Designing a minibinder against a grapevine Pol polyprotein

A tryptophan on one of the target's helices stood out in this binding site, offering a broad ring for side chains to lie against. The target was the retrovirus-related Pol polyprotein from transposon TNT 1-94 of Vitis, possibly a single domain of it, and the binder had 69 residues and three helices. All structures and binding outcomes here came from computation, not experiment.

Target sequence: MHMTLQNLDLALRVDEPSKLTDVSSADERLFYERWEHSNRSCLMVMKYTMDKSIKECGPKTERAKDFLEYMKANYTKVDKAEMATHLKLLTTTVYDGVSGVRDHIIKLRHYFNKANEMKVELGEKFLKWLILESLPASFDAVKLTYNALKKEWTLEELMSIVVQHEVSLKKNETHSLALVN

Starting binder: NRMVRLARRLLERKTREYLDDAGGSEAEKRYYVDVASALVDAIVREFRAAGPENPDDDAANFIFYYFHQ

Structure prediction before any mutation:
Amino acid sequence: MHMTLQNLDLALRVDEPSKLTDVSSADERLFYERWEHSNRSCLMVMKYTMDKSIKECGPKTERAKDFLEYMKANYTKVDKAEMATHLKLLTTTVYDGVSGVRDHIIKLRHYFNKANEMKVELGEKFLKWLILESLPASFDAVKLTYNALKKEWTLEELMSIVVQHEVSLKKNETHSLALVN
Amino acid sequence: NRMVRLARRLLERKTREYLDDAGGSEAEKRYYVDVASALVDAIVREFRAAGPENPDDDAANFIFYYFHQ
Repeated sequence: MHMTLQNLDLALRVDEPSKLTDVSSADERLFYERWEHSNRSCLMVMKYTMDKSIKECGPKTERAKDFLEYMKANYTKVDKAEMATHLKLLTTTVYDGVSGVRDHIIKLRHYFNKANEMKVELGEKFLKWLILESLPASFDAVKLTYNALKKEWTLEELMSIVVQHEVSLKKNETHSLALVN
Repeated sequence: NRMVRLARRLLERKTREYLDDAGGSEAEKRYYVDVASALVDAIVREFRAAGPENPDDDAANFIFYYFHQ
């Protein structure tokens, strides 16, 4: 891999260079190759990770920069005021580790439901992932289990597993204090 | 900014999942995860250049809108 992280986005920053000719310099050829590699890589990531229900509205272009610009232009048409408020709450609310993980999950579910009332159409899979990402490091074993190539838990299963994990953490904490003291 | 960090994790995860499904090597996964991270940085730069009140939050919400599935 010959590109730096800065060069990975080259095609998003600059337009396609002039077509190479028989008289193009070595520097022109190297730049064109770097640009084309960046363009193909960025376009692949955008096209293949994008939500399928939205992807069909995307432009038919071979330029990553044009693809991103169409996404930006389309996004200006989205009614974002209520979406931004509840999506911000949903993505920035983290569990403090102590006040009770069940109530924390219920709060995230409330924000998720509010965002969906605004036609954002967030999937339950996204809520489950956000719940796990909002938990402190003491829950990392649960995150690893979820992220392994296993069947998807229902929301109720996820809540039960996370709540039980917290019960276990409190048991082990009590035993550890007794052993030290 | 936590929203941008979370949006980066989302795009990186979806990229890794796609490469897993496509049978990509570990080197290919690492490379395209780095491309995903660079894409997040490029999107943040675009929103910062446009000058909205909260460009990093707006960039993260843009990513959530298109890539949340």

The binder's first helix lay against target T91, W129 and E133. Its second crossed target L8, L12 and S41, and its third brought aromatic side chains to target M71, Y75 and F126. Each variant added several edits to the best design so far, so any explanation resting on one edit is an inference.

1. M3R, D20E, A42F and Q69N ranked better than the start. On the second helix, alanine had reached only target L12, whereas F42 also covered target R13 and L68, plausibly filling spare room. Binder R3 kept methionine's packing against target K88 and T92 and added a hydrogen bond to T91. At the binder's end, N69 gained hydrogen bonds to target D51 and the backbone of E121 and G123. Position 20 made no lasting contact. All four edits were carried forward.

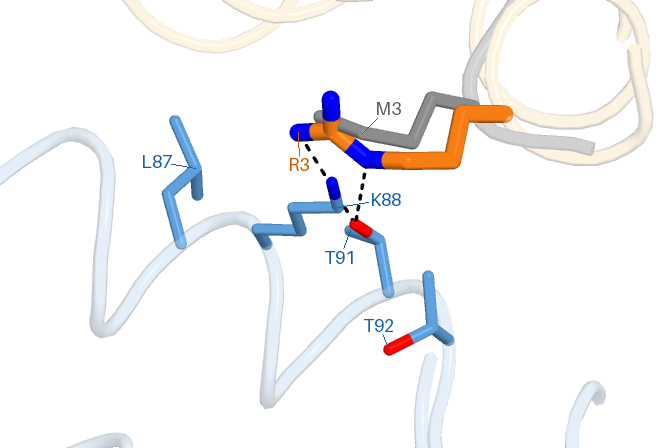
M3R near target K88, T91 and T92, with the old side chain gray, the new one orange and target residues blue. These views use one predicted model apiece and draw its polar contacts as dashes; a bond that most other predictions lack is treated as absent in the text.

2. With E26D, V33T and H68I, predicted binding was weaker. On the third helix, H68 had touched target D51, L122 and F126 and hydrogen-bonded to the E121 backbone. Isoleucine, whose side chain cannot form such a bond, retained only F126. Binder positions 26 and 33 had no steady contacts before or after, and the lost histidine contacts alone did not establish the cause. The edits were dropped.

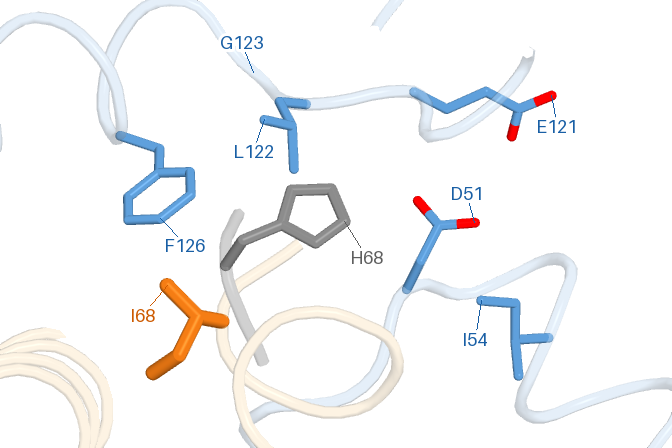
H68I beside target D51, E121, L122 and F126.

3. Y31N, A38N and F42L left the ranking about the same and were not kept. Along the second helix, N31 gave up most of tyrosine's contact with target L8 and S41, and L42 no longer reached target L68. Binder N38 added a hydrogen bond to the backbone of target L5, which may have offset the smaller packing surface.

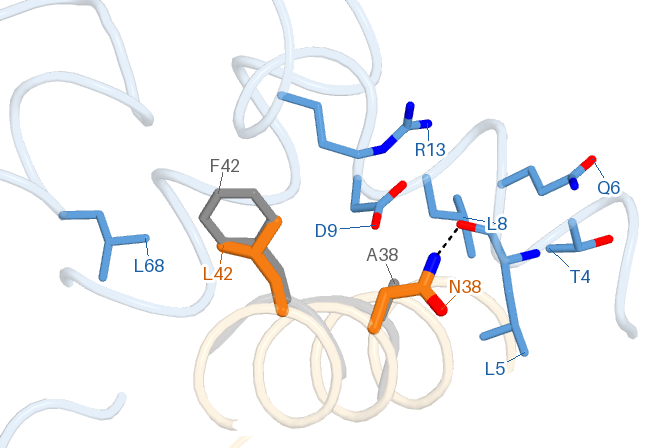
F42L and A38N with target L5, L8, R13 and L68.

4. L10E, E46Q, F64M and Y66F brought a predicted loss. Binder L10 had rested on target F126 and W129, an aromatic surface ill suited to a charge, and glutamate made no lasting contact. Binder M64 lost target L87 and T91, while Q46 replaced a salt bridge to target K72 with a hydrogen bond. Lacking the hydroxyl, F66 lost hydrogen bonds to target N74 and the M71 backbone. Any of these could have contributed.

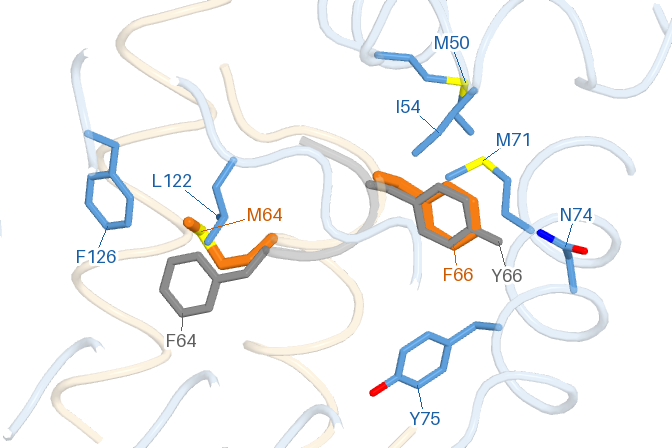
Y66F and F64M among target M71, N74, Y75 and F126.

5. The predicted effect of R2H, L10I, Y32L and F42I was negative. Histidine lost arginine's hydrogen bond to the backbone of target T91, and I42 exchanged target L68 for D9, a poorer partner for a nonpolar side chain. Binder I10 and L32 kept their predecessors' partners, though perhaps with a different fit. Variant 1 remained the best design so far.

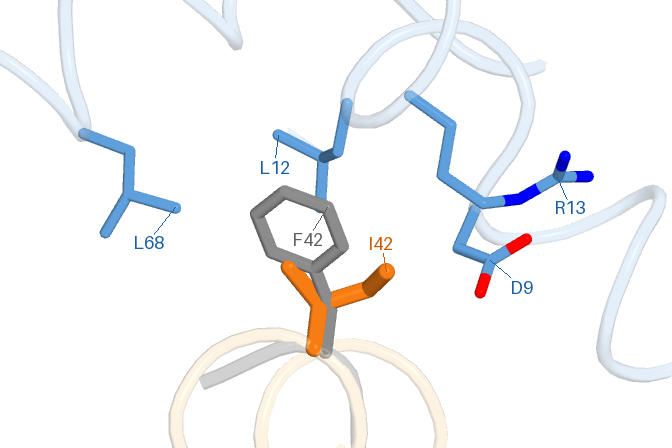
F42I next to target D9, L12, R13 and L68.

6. E12M, V33T and H68I produced a predicted gain. Binder I68 again lost histidine's hydrogen bond, but now lay against both target F126 and W129, a good match for a nonpolar side chain. Yet variant 2 had shared V33T and H68I and ranked worse. The two differed only at binder positions 12 and 26, neither in steady contact with the target, so direct contacts did not explain the reversal. All three edits were carried forward.

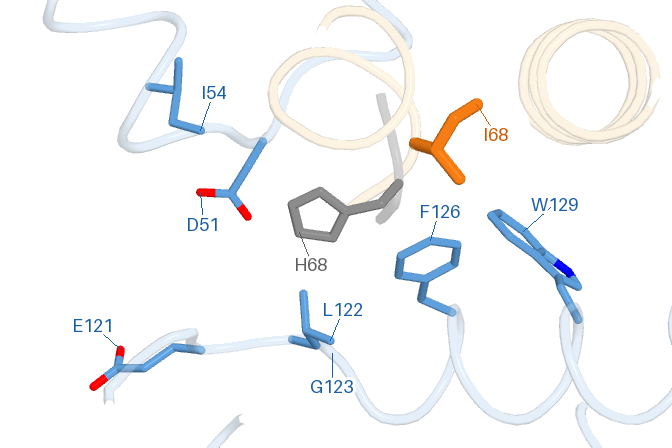
H68I with target E121, L122, F126 and W129.

7. R3S, L11E and L39A ranked far worse than variant 6. Serine kept the hydrogen bond to target T91 but lost arginine's packing along K88 and T92. On the second helix, A39 fell short of target M46, probably leaving a hydrophobic gap. Binder E11 added a hydrogen bond to target T49, apparently too little to compensate.

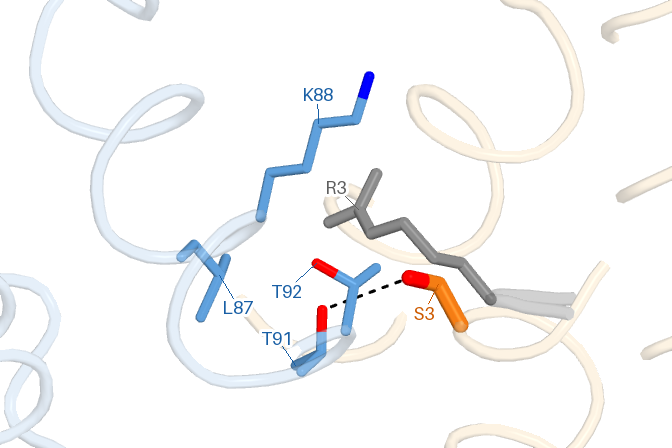
R3S near target K88, T91 and T92.

8. Y18D, Y32Q and Y66H made predicted binding much weaker. Binder Y66 had fitted among target I54, M71, N74 and Y75, and the smaller histidine lost I54 and N74. Binder D18 still touched target Y48, and Q32 still met target S41 and M44. Replacing three tyrosines with smaller, more polar residues probably buried less nonpolar surface.

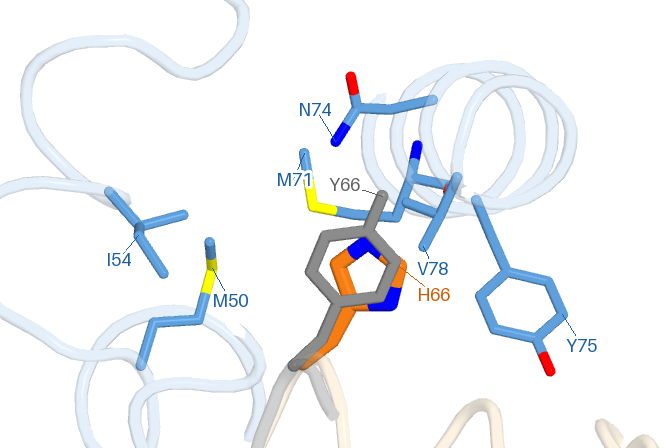
Y66H among target I54, M71, N74 and Y75.

9. For F42W, E46Y, Y65M and F67Y, the predicted loss was large. The variant could not be placed reliably on the target, so there were no new contacts to interpret. Previously, binder F42 had met target L12, R13 and L68, and binder F67 had met target M46 and M50. Extra bulk or a buried hydroxyl might have disturbed those fits, but this was conjecture.

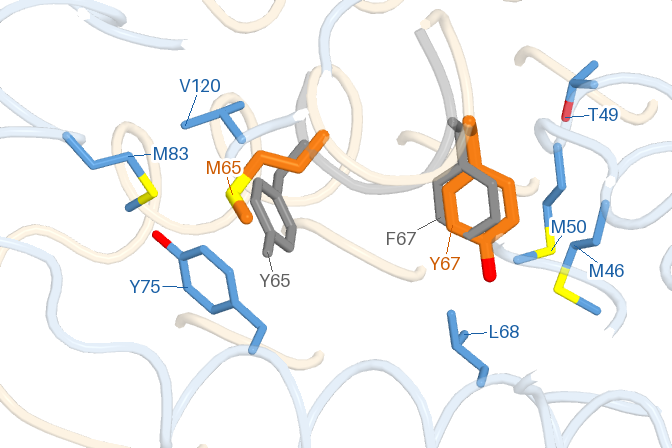
Y65M and F67Y with target M46, M50, Y75 and M83.

10. F42L, N61Y and I68G ranked worse. Glycine gave up the packing against target F126 and W129, though its backbone bonded to G123. On the same helix, Y61 left target M83 and reached A84 and K88. Binder L42 again lost target L68, but that edit had been tolerated in variant 3, making the other two likelier causes.

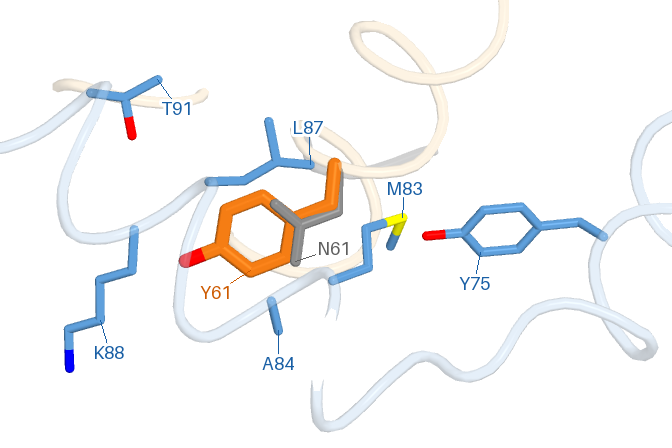
N61Y beside target M83, A84, L87 and K88.

11. K14E, E46D and N69S had a strongly negative predicted effect. Reversing the charge at binder position 14 removed a hydrogen bond to the backbone of target T49, presumably because glutamate could not donate one as lysine had. Binder S69 lost target E121, L122 and F126 while picking up T49 and D51. The shorter D46 kept the salt bridge to target K72, so its contribution was unclear.

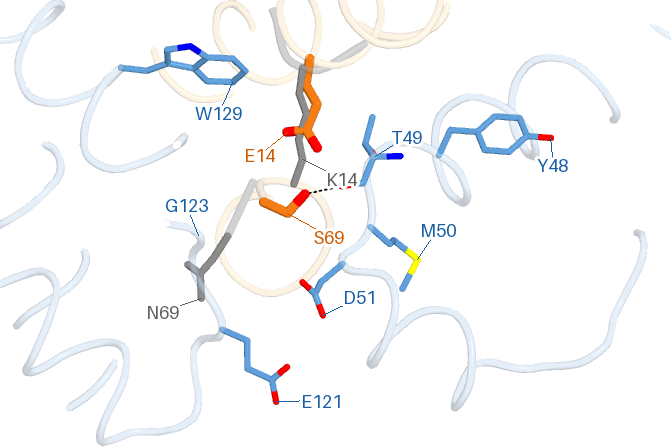
N69S and K14E near target T49, D51, E121, G123 and W129.

12. After L10F, E17L and Y66K, predicted binding was far weaker. Lysine still lay along target M71 and Y75 but lost tyrosine's hydrogen bonds and its packing with I54 and N74, suggesting that a flexible, charged chain fitted this pocket poorly. On the first helix, L17 traded a salt bridge to target K125 for contact with W129. Binder F10 kept leucine's partners and added target L130.

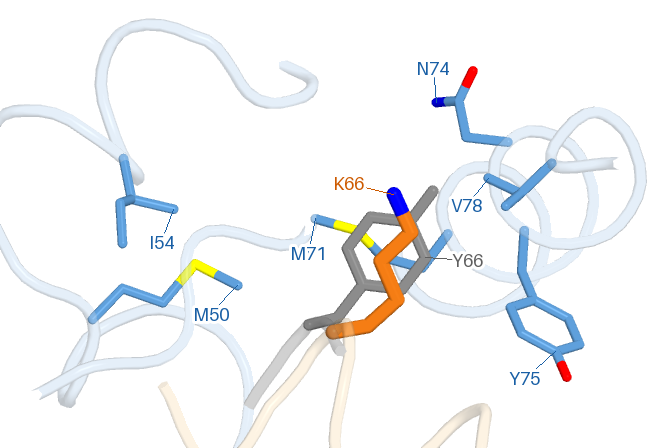
Y66K among target I54, M71, N74 and Y75.

13. A36V, I43V, D57T and Y65W left predicted binding essentially unchanged. Binder V36 made firmer contact with target V45, and V43 kept target L68. Threonine lost aspartate's salt bridge to target K88, while tryptophan shifted from target Y75 and V78 to V120 and L122, keeping M83. Either these positions were tolerant or gains and losses cancelled. Variant 6 stayed the best design so far.

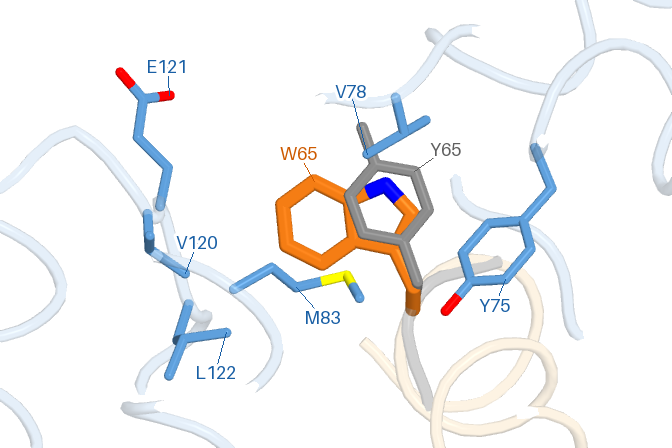
Y65W with target Y75, V78, M83, V120 and L122.

14. E46R, F47M and Y65F gave a large predicted loss. Binder E46 had paired with target K72 despite the nearby negative charge of target E69, and arginine paired with E69 instead. Binder M47 left target Y75 for K72, and F65 exchanged target V78 for V120. Since position 65 had accepted tryptophan, the second-helix edits seemed the likelier causes.

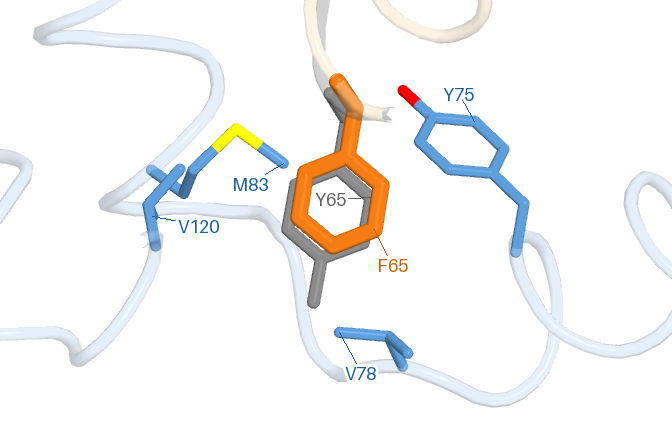
Y65F beside target Y75, V78, M83 and V120.

15. The variant with R3Q, F42Y, N61Y and N69S ranked much worse. Binder Y42 kept phenylalanine's contacts and added a hydrogen bond to the backbone of target L12, so the visible losses lay elsewhere. Binder Q3 lost target K88 and T92, and S69 only grazed the target's E121 loop. Binder Y61 left target M83 and L87 for K88, perhaps displacing binder D57, whose salt bridge disappeared.

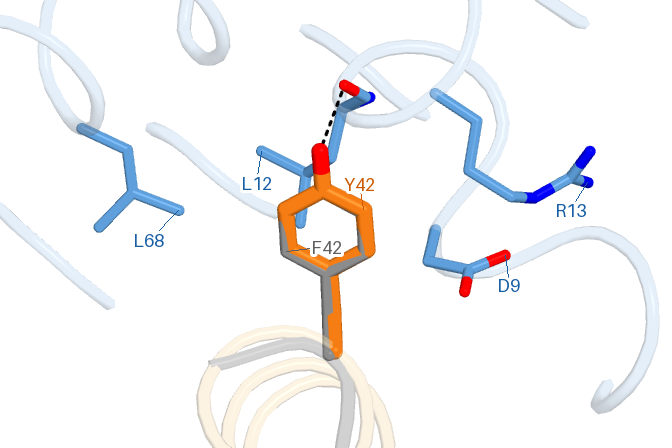
F42Y next to target L12, R13 and L68.

16. With R9V, R13K, E46D and F62L, the predicted effect was sharply negative. On the third helix, F62 had spanned target L68, M71, K72 and Y75, and leucine reached only the last two, probably underfilling the space. Binder K13 took over the salt bridge to target E133 that V9 could not make, but lost arginine's contacts with target W129, Y146 and N147. Binder D46 again held target K72.

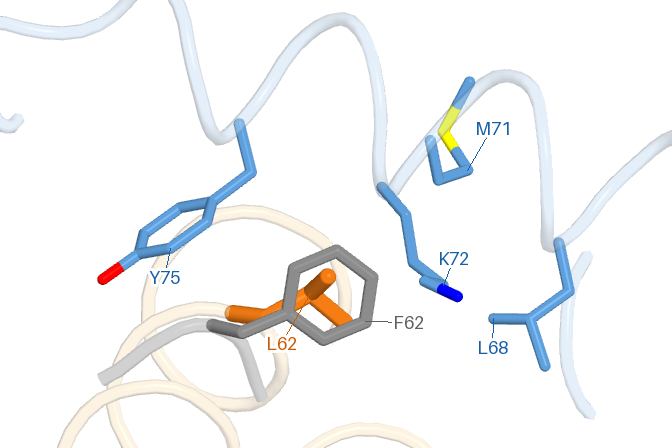
F62L among target L68, M71, K72 and Y75.

17. K14Q, E46R, F47L and I68V weakened predicted binding greatly. Binder Q14 kept the hydrogen bond to the backbone of target T49 but lost lysine's packing there and on W129, and the shorter V68 also lost W129. Binder R46 formed no salt bridge this time, and L47 lost target Y75. Contact thinned at every edited position, and the effects probably accumulated.

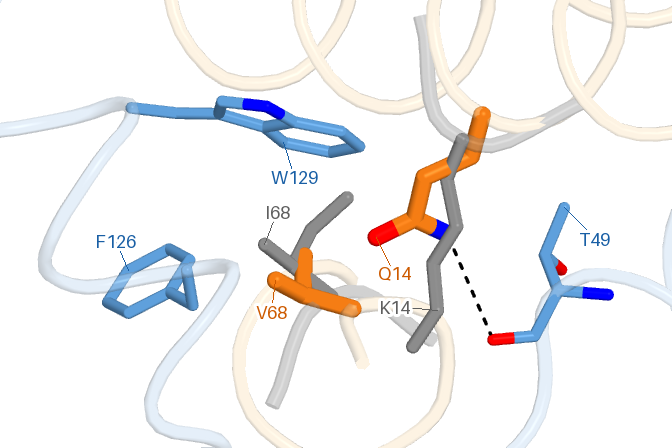
K14Q and I68V near target T49, F126 and W129.

Variant 6 was the best overall, carrying M3R, E12M, D20E, V33T, A42F, H68I and Q69N. It ranked far better than the start, and its interface was predicted with confidence.

Final binder: NRRVRLARRLLMRKTREYLEDAGGSEAEKRYYTDVASALVDFIVREFRAAGPENPDDDAANFIFYYFIN

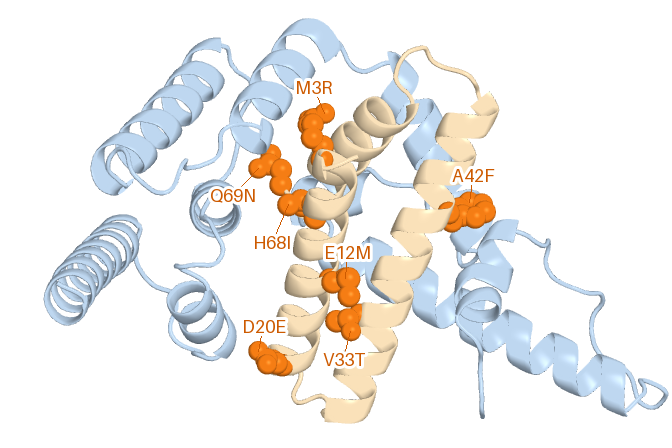
The final complex, with the target pale blue, the binder pale orange and side chains that differ from the start as orange spheres.

The predictions favored aromatic side chains around target M71 and Y75, supplied by binder F47, F62 and Y66. Every variant that replaced Y66 ranked worse, consistent with a need for both its ring and its hydroxyl. They also favored nonpolar L10 and I68 against target F126 and W129, L39 and F67 against target M46, and a large hydrophobic residue such as F42 over target L12.

Around that core, the favored polar residues were binder R3 along target K88, T91 and T92, binder R13 and K14 beside target W129, binder E46 opposite target K72, and binder N69 bonded to the target's E121 to G123 loop. Binder positions 31, 38, 36, 43, 57 and 65 accepted some change. Although no edit was tested alone, the predictions argued against shrinking the core side chains, putting charge at binder positions 10 or 66, reversing it at 14 or 46, and shortening the polar residues that both packed against the target and hydrogen-bonded to it.